The target was phosphoribosylglycinamide formyltransferase from Negativicutes, possibly just one domain of it. The binding site combined helical residues with neighbouring loops, and the binder was a nanobody.

Target sequence: MTGEELALEIRKLLLIEGNISETQAAKLIGMSQQNFSQKLKSGTLRYSEVNKLLNALGYEITWNKTKSPNND

Starting nanobody: QVQLVESGGGSVQAGGSLRLSCAASGNTSNVFEMGWFRQGPGKEREGVASINTGLGRTYYTDSVKGRFTISQDNAKNTIYLQMNSLKPEDTAMYFCAGGLVAHRDVSDEERYDYWGRGTQVTVSS

Modelled complex:
Amino acid sequence: MTGEELALEIRKLLLIEGNISETQAAKLIGMSQQNFSQKLKSGTLRYSEVNKLLNALGYEITWNKTKSPNND
Amino acid sequence: QVQLVESGGGSVQAGGSLRLSCAASGNTSNVFEMGWFRQGPGKEREGVASINTGLGRTYYTDSVKGRFTISQDNAKNTIYLQMNSLKPEDTAMYFCAGGLVAHRDVSDEERYDYWGRGTQVTVSS
Repeated sequence: MTGEELALEIRKLLLIEGNISETQAAKLIGMSQQNFSQKLKSGTLRYSEVNKLLNALGYEITWNKTKSPNND
Repeated sequence: QVQLVESGGGSVQAGGSLRLSCAASGNTSNVFEMGWFRQGPGKEREGVASINTGLGRTYYTDSVKGRFTISQDNAKNTIYLQMNSLKPEDTAMYFCAGGLVAHRDVSDEERYDYWGRGTQVTVSS
């Protein structure tokens, strides 16, 4: 997933969760709207920033191991 | 670590009101869910009300809707439970809980990461 693809997914989540503005999203994670908008546009949000936003919206980042090619 | 301290419990006659408080301290910036649970004599602990501390969304169990109101003061890292029209069946130990991930309901105690020690509420007929 590229930074631009992540930004799109975040914007989709903000819409789905009640049309949450970028100003509101920035406030949730303690970031200025200008900084949040710039990082979102440039795809430079840190993992910790994304995780905090997702947790505030009720989402968790998880790891899923892919299935073994040799499905015994 | 996050510490939760409840206060405001006591005894009241049926029809009366009480206001519970839960003060959070420690690393509270990532606490996105807070709520109230209760455990009556010989009963399992049940969810009462919850609030998404970031978005302000509130949820209630059916038995308290219209009588109880959860609210927050983010400047003090404190939530409240205003309990009106109290009934004897509301008698319980009331617990504050805090979670690192917001919820969309009041029910899942396993999803809360921090718990207070509880405050007793007793409603006499």

Every structure and binding effect here was computed; nothing was measured. Numbering is sequential along each chain, following no antibody scheme.

Initially, the binder's F32 in CDR1 lay against target K52, N55 and A56. In CDR2, N52 and R57 hydrogen-bonded to the backbones of target A56 and E17 respectively, and L55 covered target I20 and L28. In CDR3, V101 and A102 met target N55, while R104, like R57, formed a salt bridge with target E17. All swaps were in the binder.

## Variant 1: N30→D/L55→W/R57→Q

N30 grazed target K52, L55 covered target I20 and L28, and R57 held target E17. The binder with these swaps was a weaker predicted hit than the start, which was kept. No reliable pose emerged, but tryptophan's bulk or arginine's lost charge may have mattered.

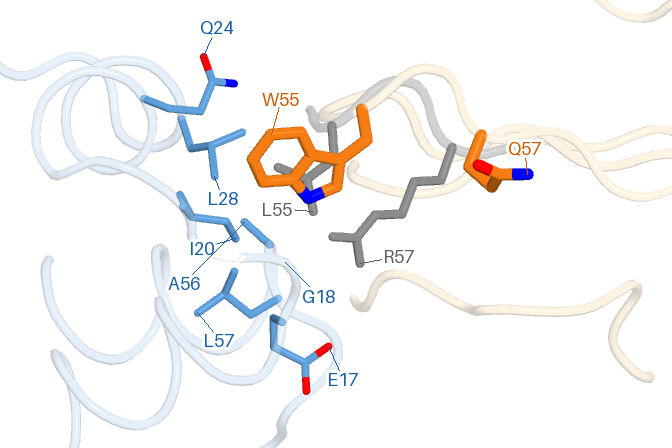
L55→W/R57→Q near target E17, I20 and L28, with old side chains gray, new ones orange and target residues blue. The close-ups each come from a single predicted structure, whose polar contacts are dashed; some don't hold up in repeat predictions, and the text doesn't count them.

## Variant 2: N52→H

N52 hydrogen-bonded to the backbone of target A56. With histidine there, the binder ended up binding better in the model and became the best design so far. H52 kept the bond, while binder R57 lost its salt bridge to target E17. The ring may have fitted more snugly, though the contacts did not explain the gain.

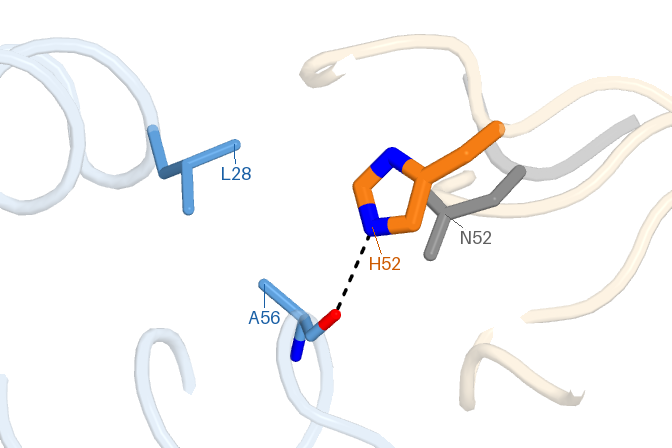
N52→H beside target L28 and A56.

## Variant 3: R104→K

R104 paired with target E17. Swapping in lysine left an equally good predicted binder, and arginine stayed. K104 preserved the salt bridge, suggesting that either positive side chain could serve.

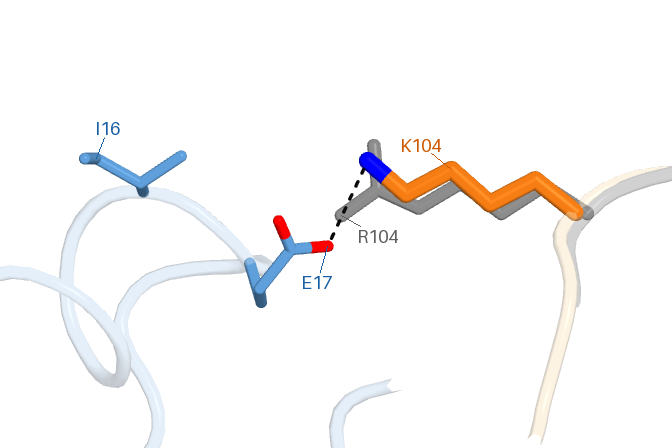
R104→K beside target I16 and E17.

## Variant 4: R57→Y/V101→Y/R111→K

R57 bonded to target E17's backbone, V101 rested on target N55, G58 and E60, and CDR3's R111 brushed target G58. This was a weaker predicted hit than the best design so far and was dropped. Y57 merely grazed target G18, Y101 traded target G58 for Y59, and K111 made no lasting contact. The missing hydrogen bond was one plausible cost.

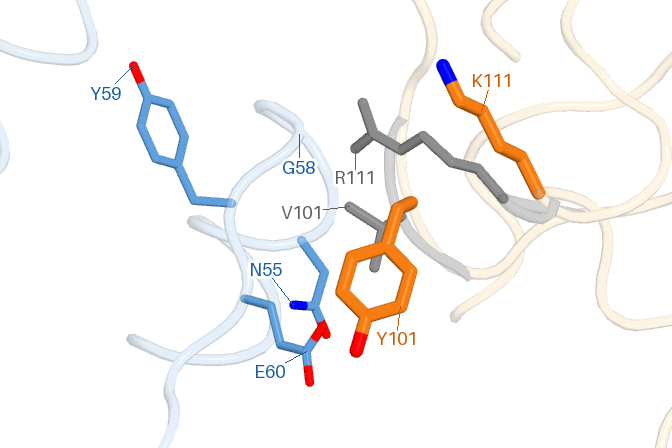
V101→Y/R111→K near target N55, G58, Y59 and E60.

## Variant 5: S29→E/F32→I/R111→Q

S29 and R111 skimmed target K52 and G58 respectively, while F32 spanned target K52, N55 and A56. Modelled binding ended up far worse, and the swaps were discarded. E29 still skimmed K52, Q111 lost contact, and I32 reached only A56. Isoleucine probably could not cover as much helix as a flat ring.

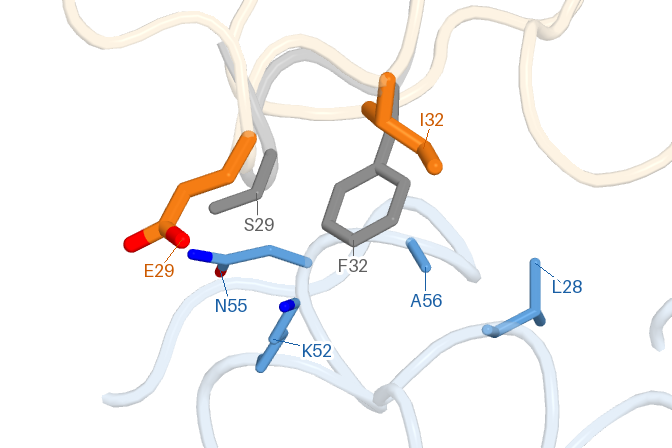
F32→I/S29→E near target K52, N55 and A56.

## Variant 6: S29→D/E33→Q/L100→K

S29 lightly touched target K52, CDR1's E33 had no steady partner, and CDR3's L100 brushed target N55. These swaps gave a stronger predicted binder, and all were carried forward. Contacts were essentially unchanged, with no salt bridge from D29 to K52. Altered charge may have helped, but no single swap could be credited.

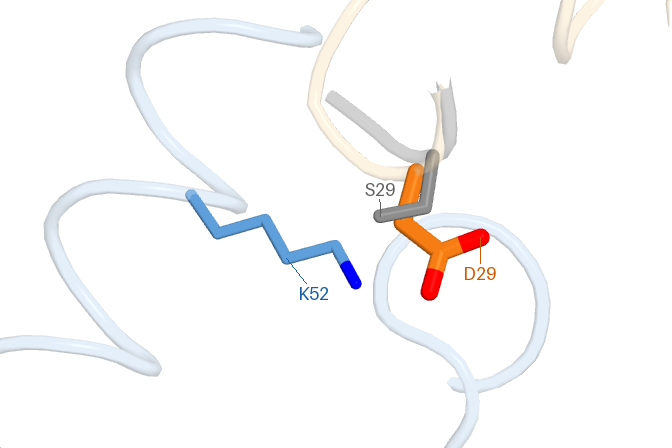
S29→D beside target K52.

## Variant 7: F32→V/A102→M/R104→K

F32 lay along the target helix, A102 shared a backbone hydrogen bond with target N55, and R104 paired with target E17. The variant was a far weaker predicted hit and was set aside. V32 retained only target A56, M102 kept the bond, and K104 hardly reached E17, although binder R111 gained a salt bridge to target E60. Since lysine alone had been tolerated, the lost ring was a likelier cause.

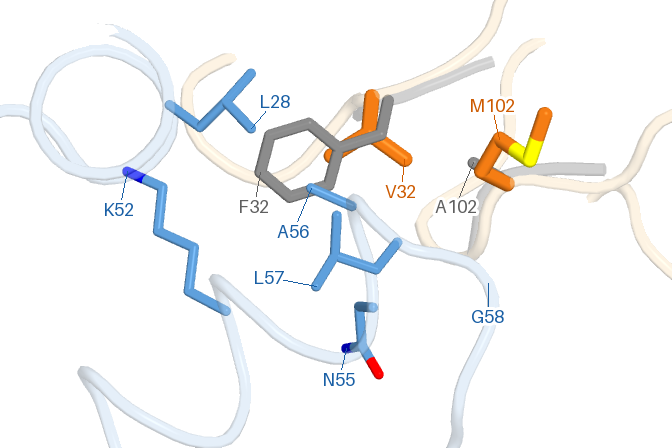
F32→V/A102→M near target K52, N55 and A56.

## Variant 8: D29→G/G54→N/L55→F

D29 grazed target K52; in CDR2, G54 grazed target L28 and L55 pressed against it. The binder was predicted to bind far worse, so nothing was kept. Its pose was uncertain, but two larger residues may have crowded L28.

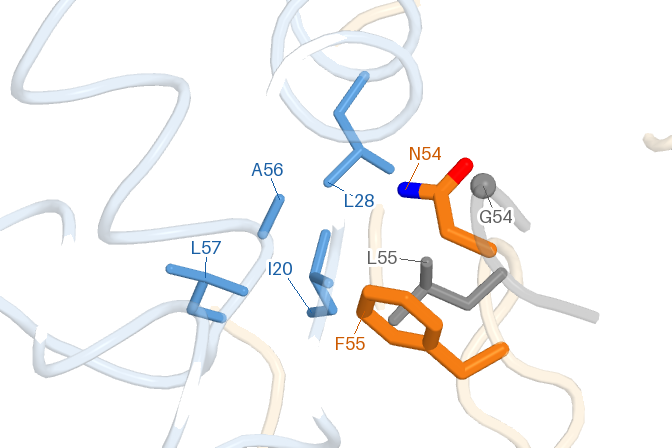
L55→F/G54→N near target I20 and L28.

## Variant 9: D29→E/F32→G/A102→P

D29 brushed target K52, F32 covered target K52, N55 and A56, and A102 bonded to N55. These swaps left a much weaker predicted binder with no dependable pose, and were dropped. Glycine removed the ring entirely, and proline, lacking an amide hydrogen, may have disrupted the backbone bond.

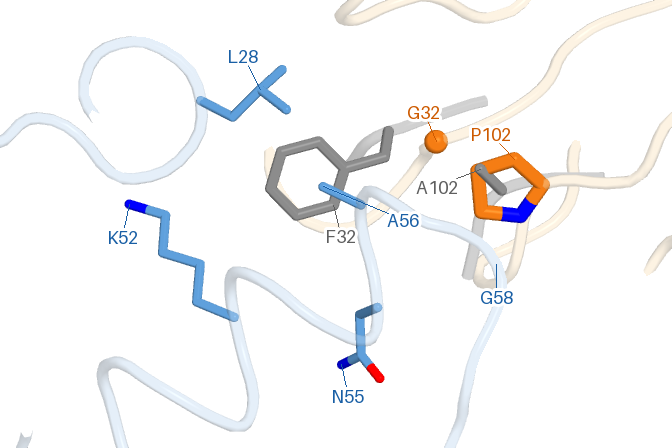
A102→P/F32→G near target K52, N55 and A56.

## Variant 10: G99→A/H103→S/E109→Q

None of these CDR3 residues touched the target steadily. The binder with all three swaps was a stronger predicted hit and became the best design so far. The new residues made no steady contacts either, so any benefit was presumably indirect, perhaps through loop shape or the removed negative charge.

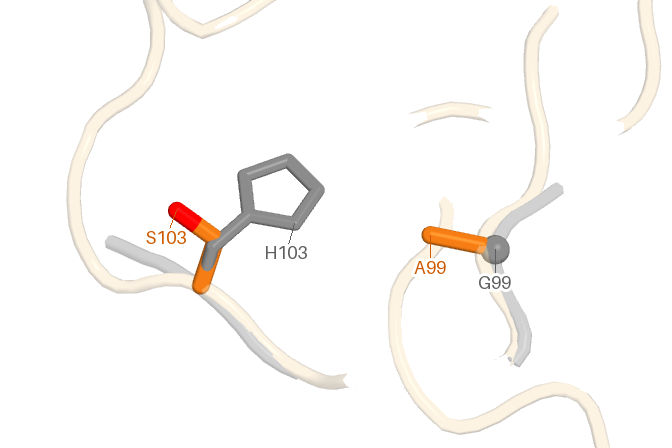
G99→A/H103→S, with no target residue close enough to draw.

## Variant 11: D29→V/F32→S/G54→R

D29 skimmed target K52, F32 lay on the helix, and G54 brushed target Q24 and L28. Computed binding ended up far worse, and the swaps were rejected. V29 still skimmed K52, while S32 only grazed target N55 and A56. R54 leaned on L28 but brought positive charge near K52, so repulsion may have compounded the lost packing.

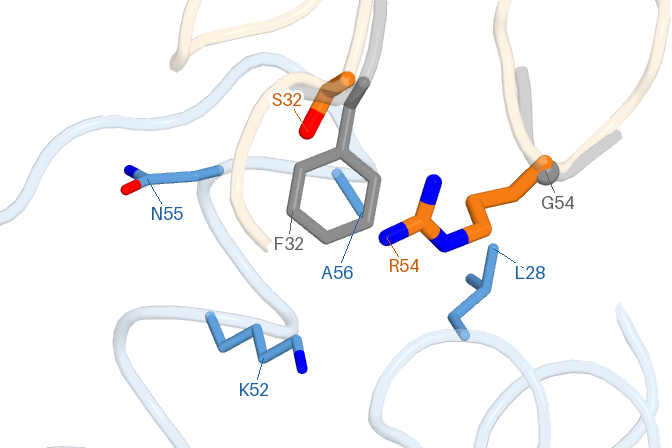
F32→S/G54→R near target L28, K52, N55 and A56.

## Variant 12: V101→I

V101 now rested on target N55, G58, Y59 and E60. Swapping in isoleucine left predicted binding about the same, and valine stayed. I101 kept all but Y59, suggesting room for a slightly larger branched side chain, without reward.

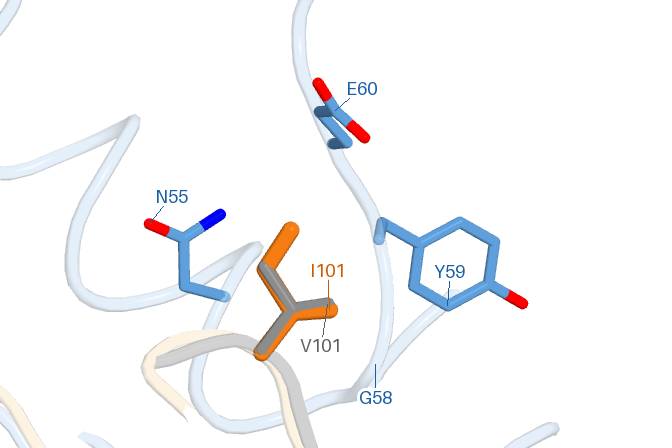
V101→I against target N55, G58, Y59 and E60.

## Variant 13: D29→S/N30→Y/R111→S

D29 and N30 grazed target K52, and R111 grazed target G58. This was a comparable predicted hit to the best design so far, which was retained. Y30 settled against K52, S29 still grazed it, and S111 lost contact. These peripheral positions seemed tolerant, though opposing effects could have cancelled.

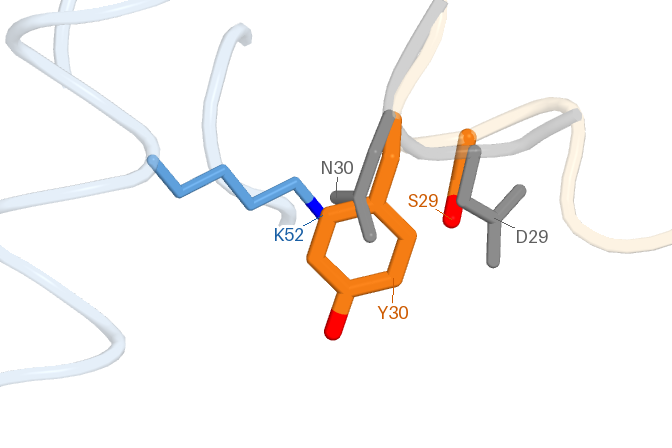
N30→Y/D29→S beside target K52.

## Variant 14: F32→S/L55→V/A102→P

F32 covered the helix, L55 sat on target Q24 and L28, and A102 bonded to target N55. The binder ended up far worse in predicted binding and was discarded. No trustworthy pose remained, plausibly because three interface positions were disturbed together.

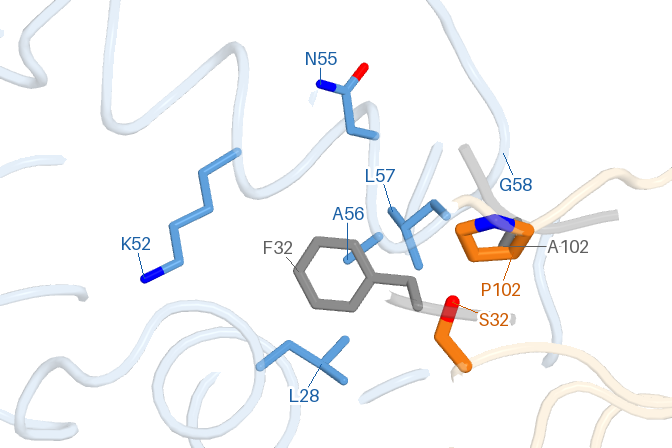
A102→P/F32→S near target K52, N55 and A56.

## Variant 15: N30→W/G54→L/R111→Y

N30 lightly touched target K52, G54 target Q24 and L28, and R111 target G58. Swapping in these larger or aromatic residues gave a much weaker predicted binder, which was not kept. Without a reliable pose, crowding could only be suspected.

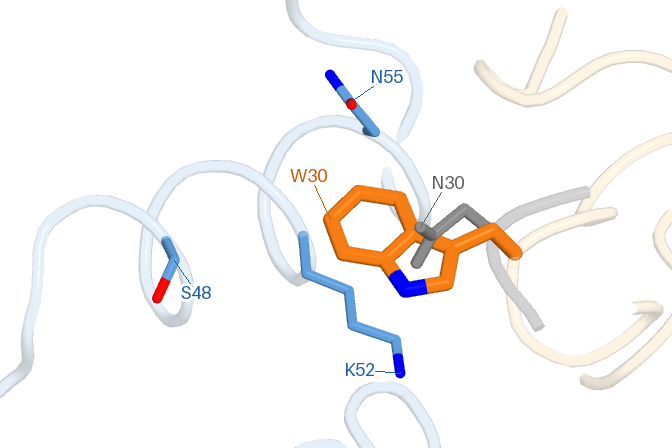
N30→W near target S48, K52 and N55.

## Variant 16: G54→M/V101→Y/R111→Y

G54 skimmed target Q24 and L28, V101 lay on target N55 and the following loop, and R111 brushed target G58. The variant was a far weaker predicted hit and was dropped. Its pose was unresolved. As in every replacement of G54, the loop may have needed glycine's small size or flexibility.

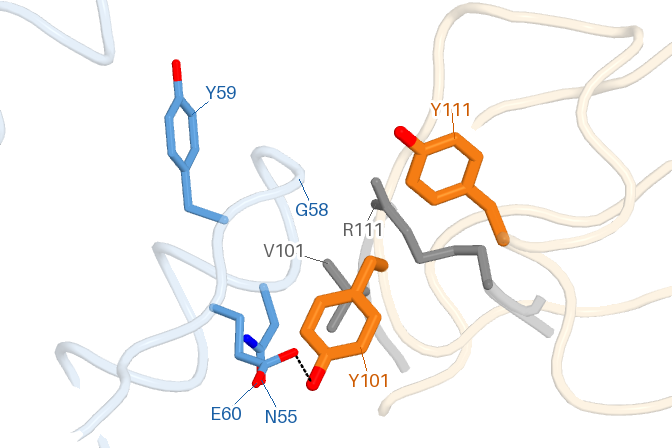
V101→Y/R111→Y near target N55, G58, Y59 and E60.

## Variant 17: D29→I/F32→Y/R111→Y

D29 grazed target K52, F32 covered target K52, N55 and A56, and R111 grazed target G58. Modelled binding ended up far worse, and the swaps were rejected. I29 still grazed K52 and Y111 had no steady partner. Y32 gained a hydrogen bond to target L28's backbone but lost K52. Its hydroxyl may have displaced the ring, although R111→Y also appeared only in much weaker variants.

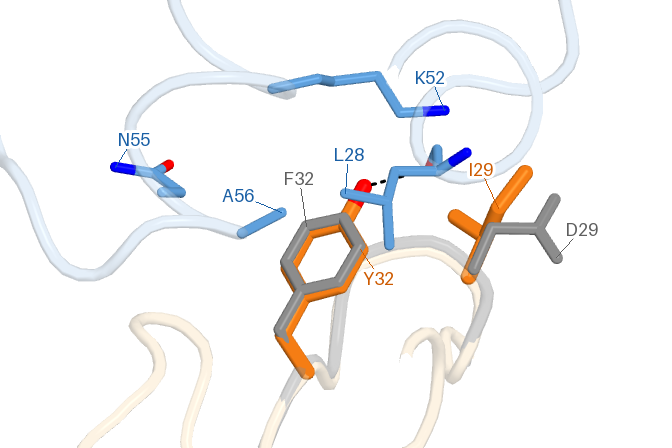
F32→Y/D29→I near target L28, K52, N55 and A56.

## What the target wanted

The best design overall was variant 10, carrying S29→D/E33→Q/N52→H/G99→A/L100→K/H103→S/E109→Q. It was predicted to bind far better than the start, with a confidently modelled interface.

Final nanobody: QVQLVESGGGSVQAGGSLRLSCAASGNTDNVFQMGWFRQGPGKEREGVASIHTGLGRTYYTDSVKGRFTISQDNAKNTIYLQMNSLKPEDTAMYFCAGAKVASRDVSDQERYDYWGRGTQVTVSS

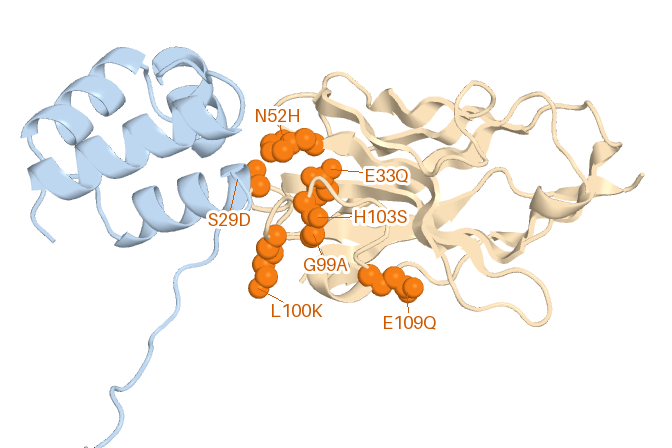
The whole final complex, target pale blue and binder pale orange, with side chains that differ from the start as orange spheres.

The predictions favored phenylalanine at binder position 32 across target K52, N55 and A56, histidine at 52 bonding to A56's backbone, and leucine at 55 on target Q24 and L28. Target E17 was best met by R57 at its backbone and a positive side chain at 104. Valine or isoleucine at 101 suited the loop after target N55, with A102 supplying a backbone bond. Further predicted gains came from grouped swaps with little direct contact, each group including a glutamate-to-glutamine change.

The predictions disfavored replacing binder F32, G54, L55 or R57, and placing proline at 102 or tyrosine at 101 or 111. Those swaps were only tried in combinations, so each warning remained an inference.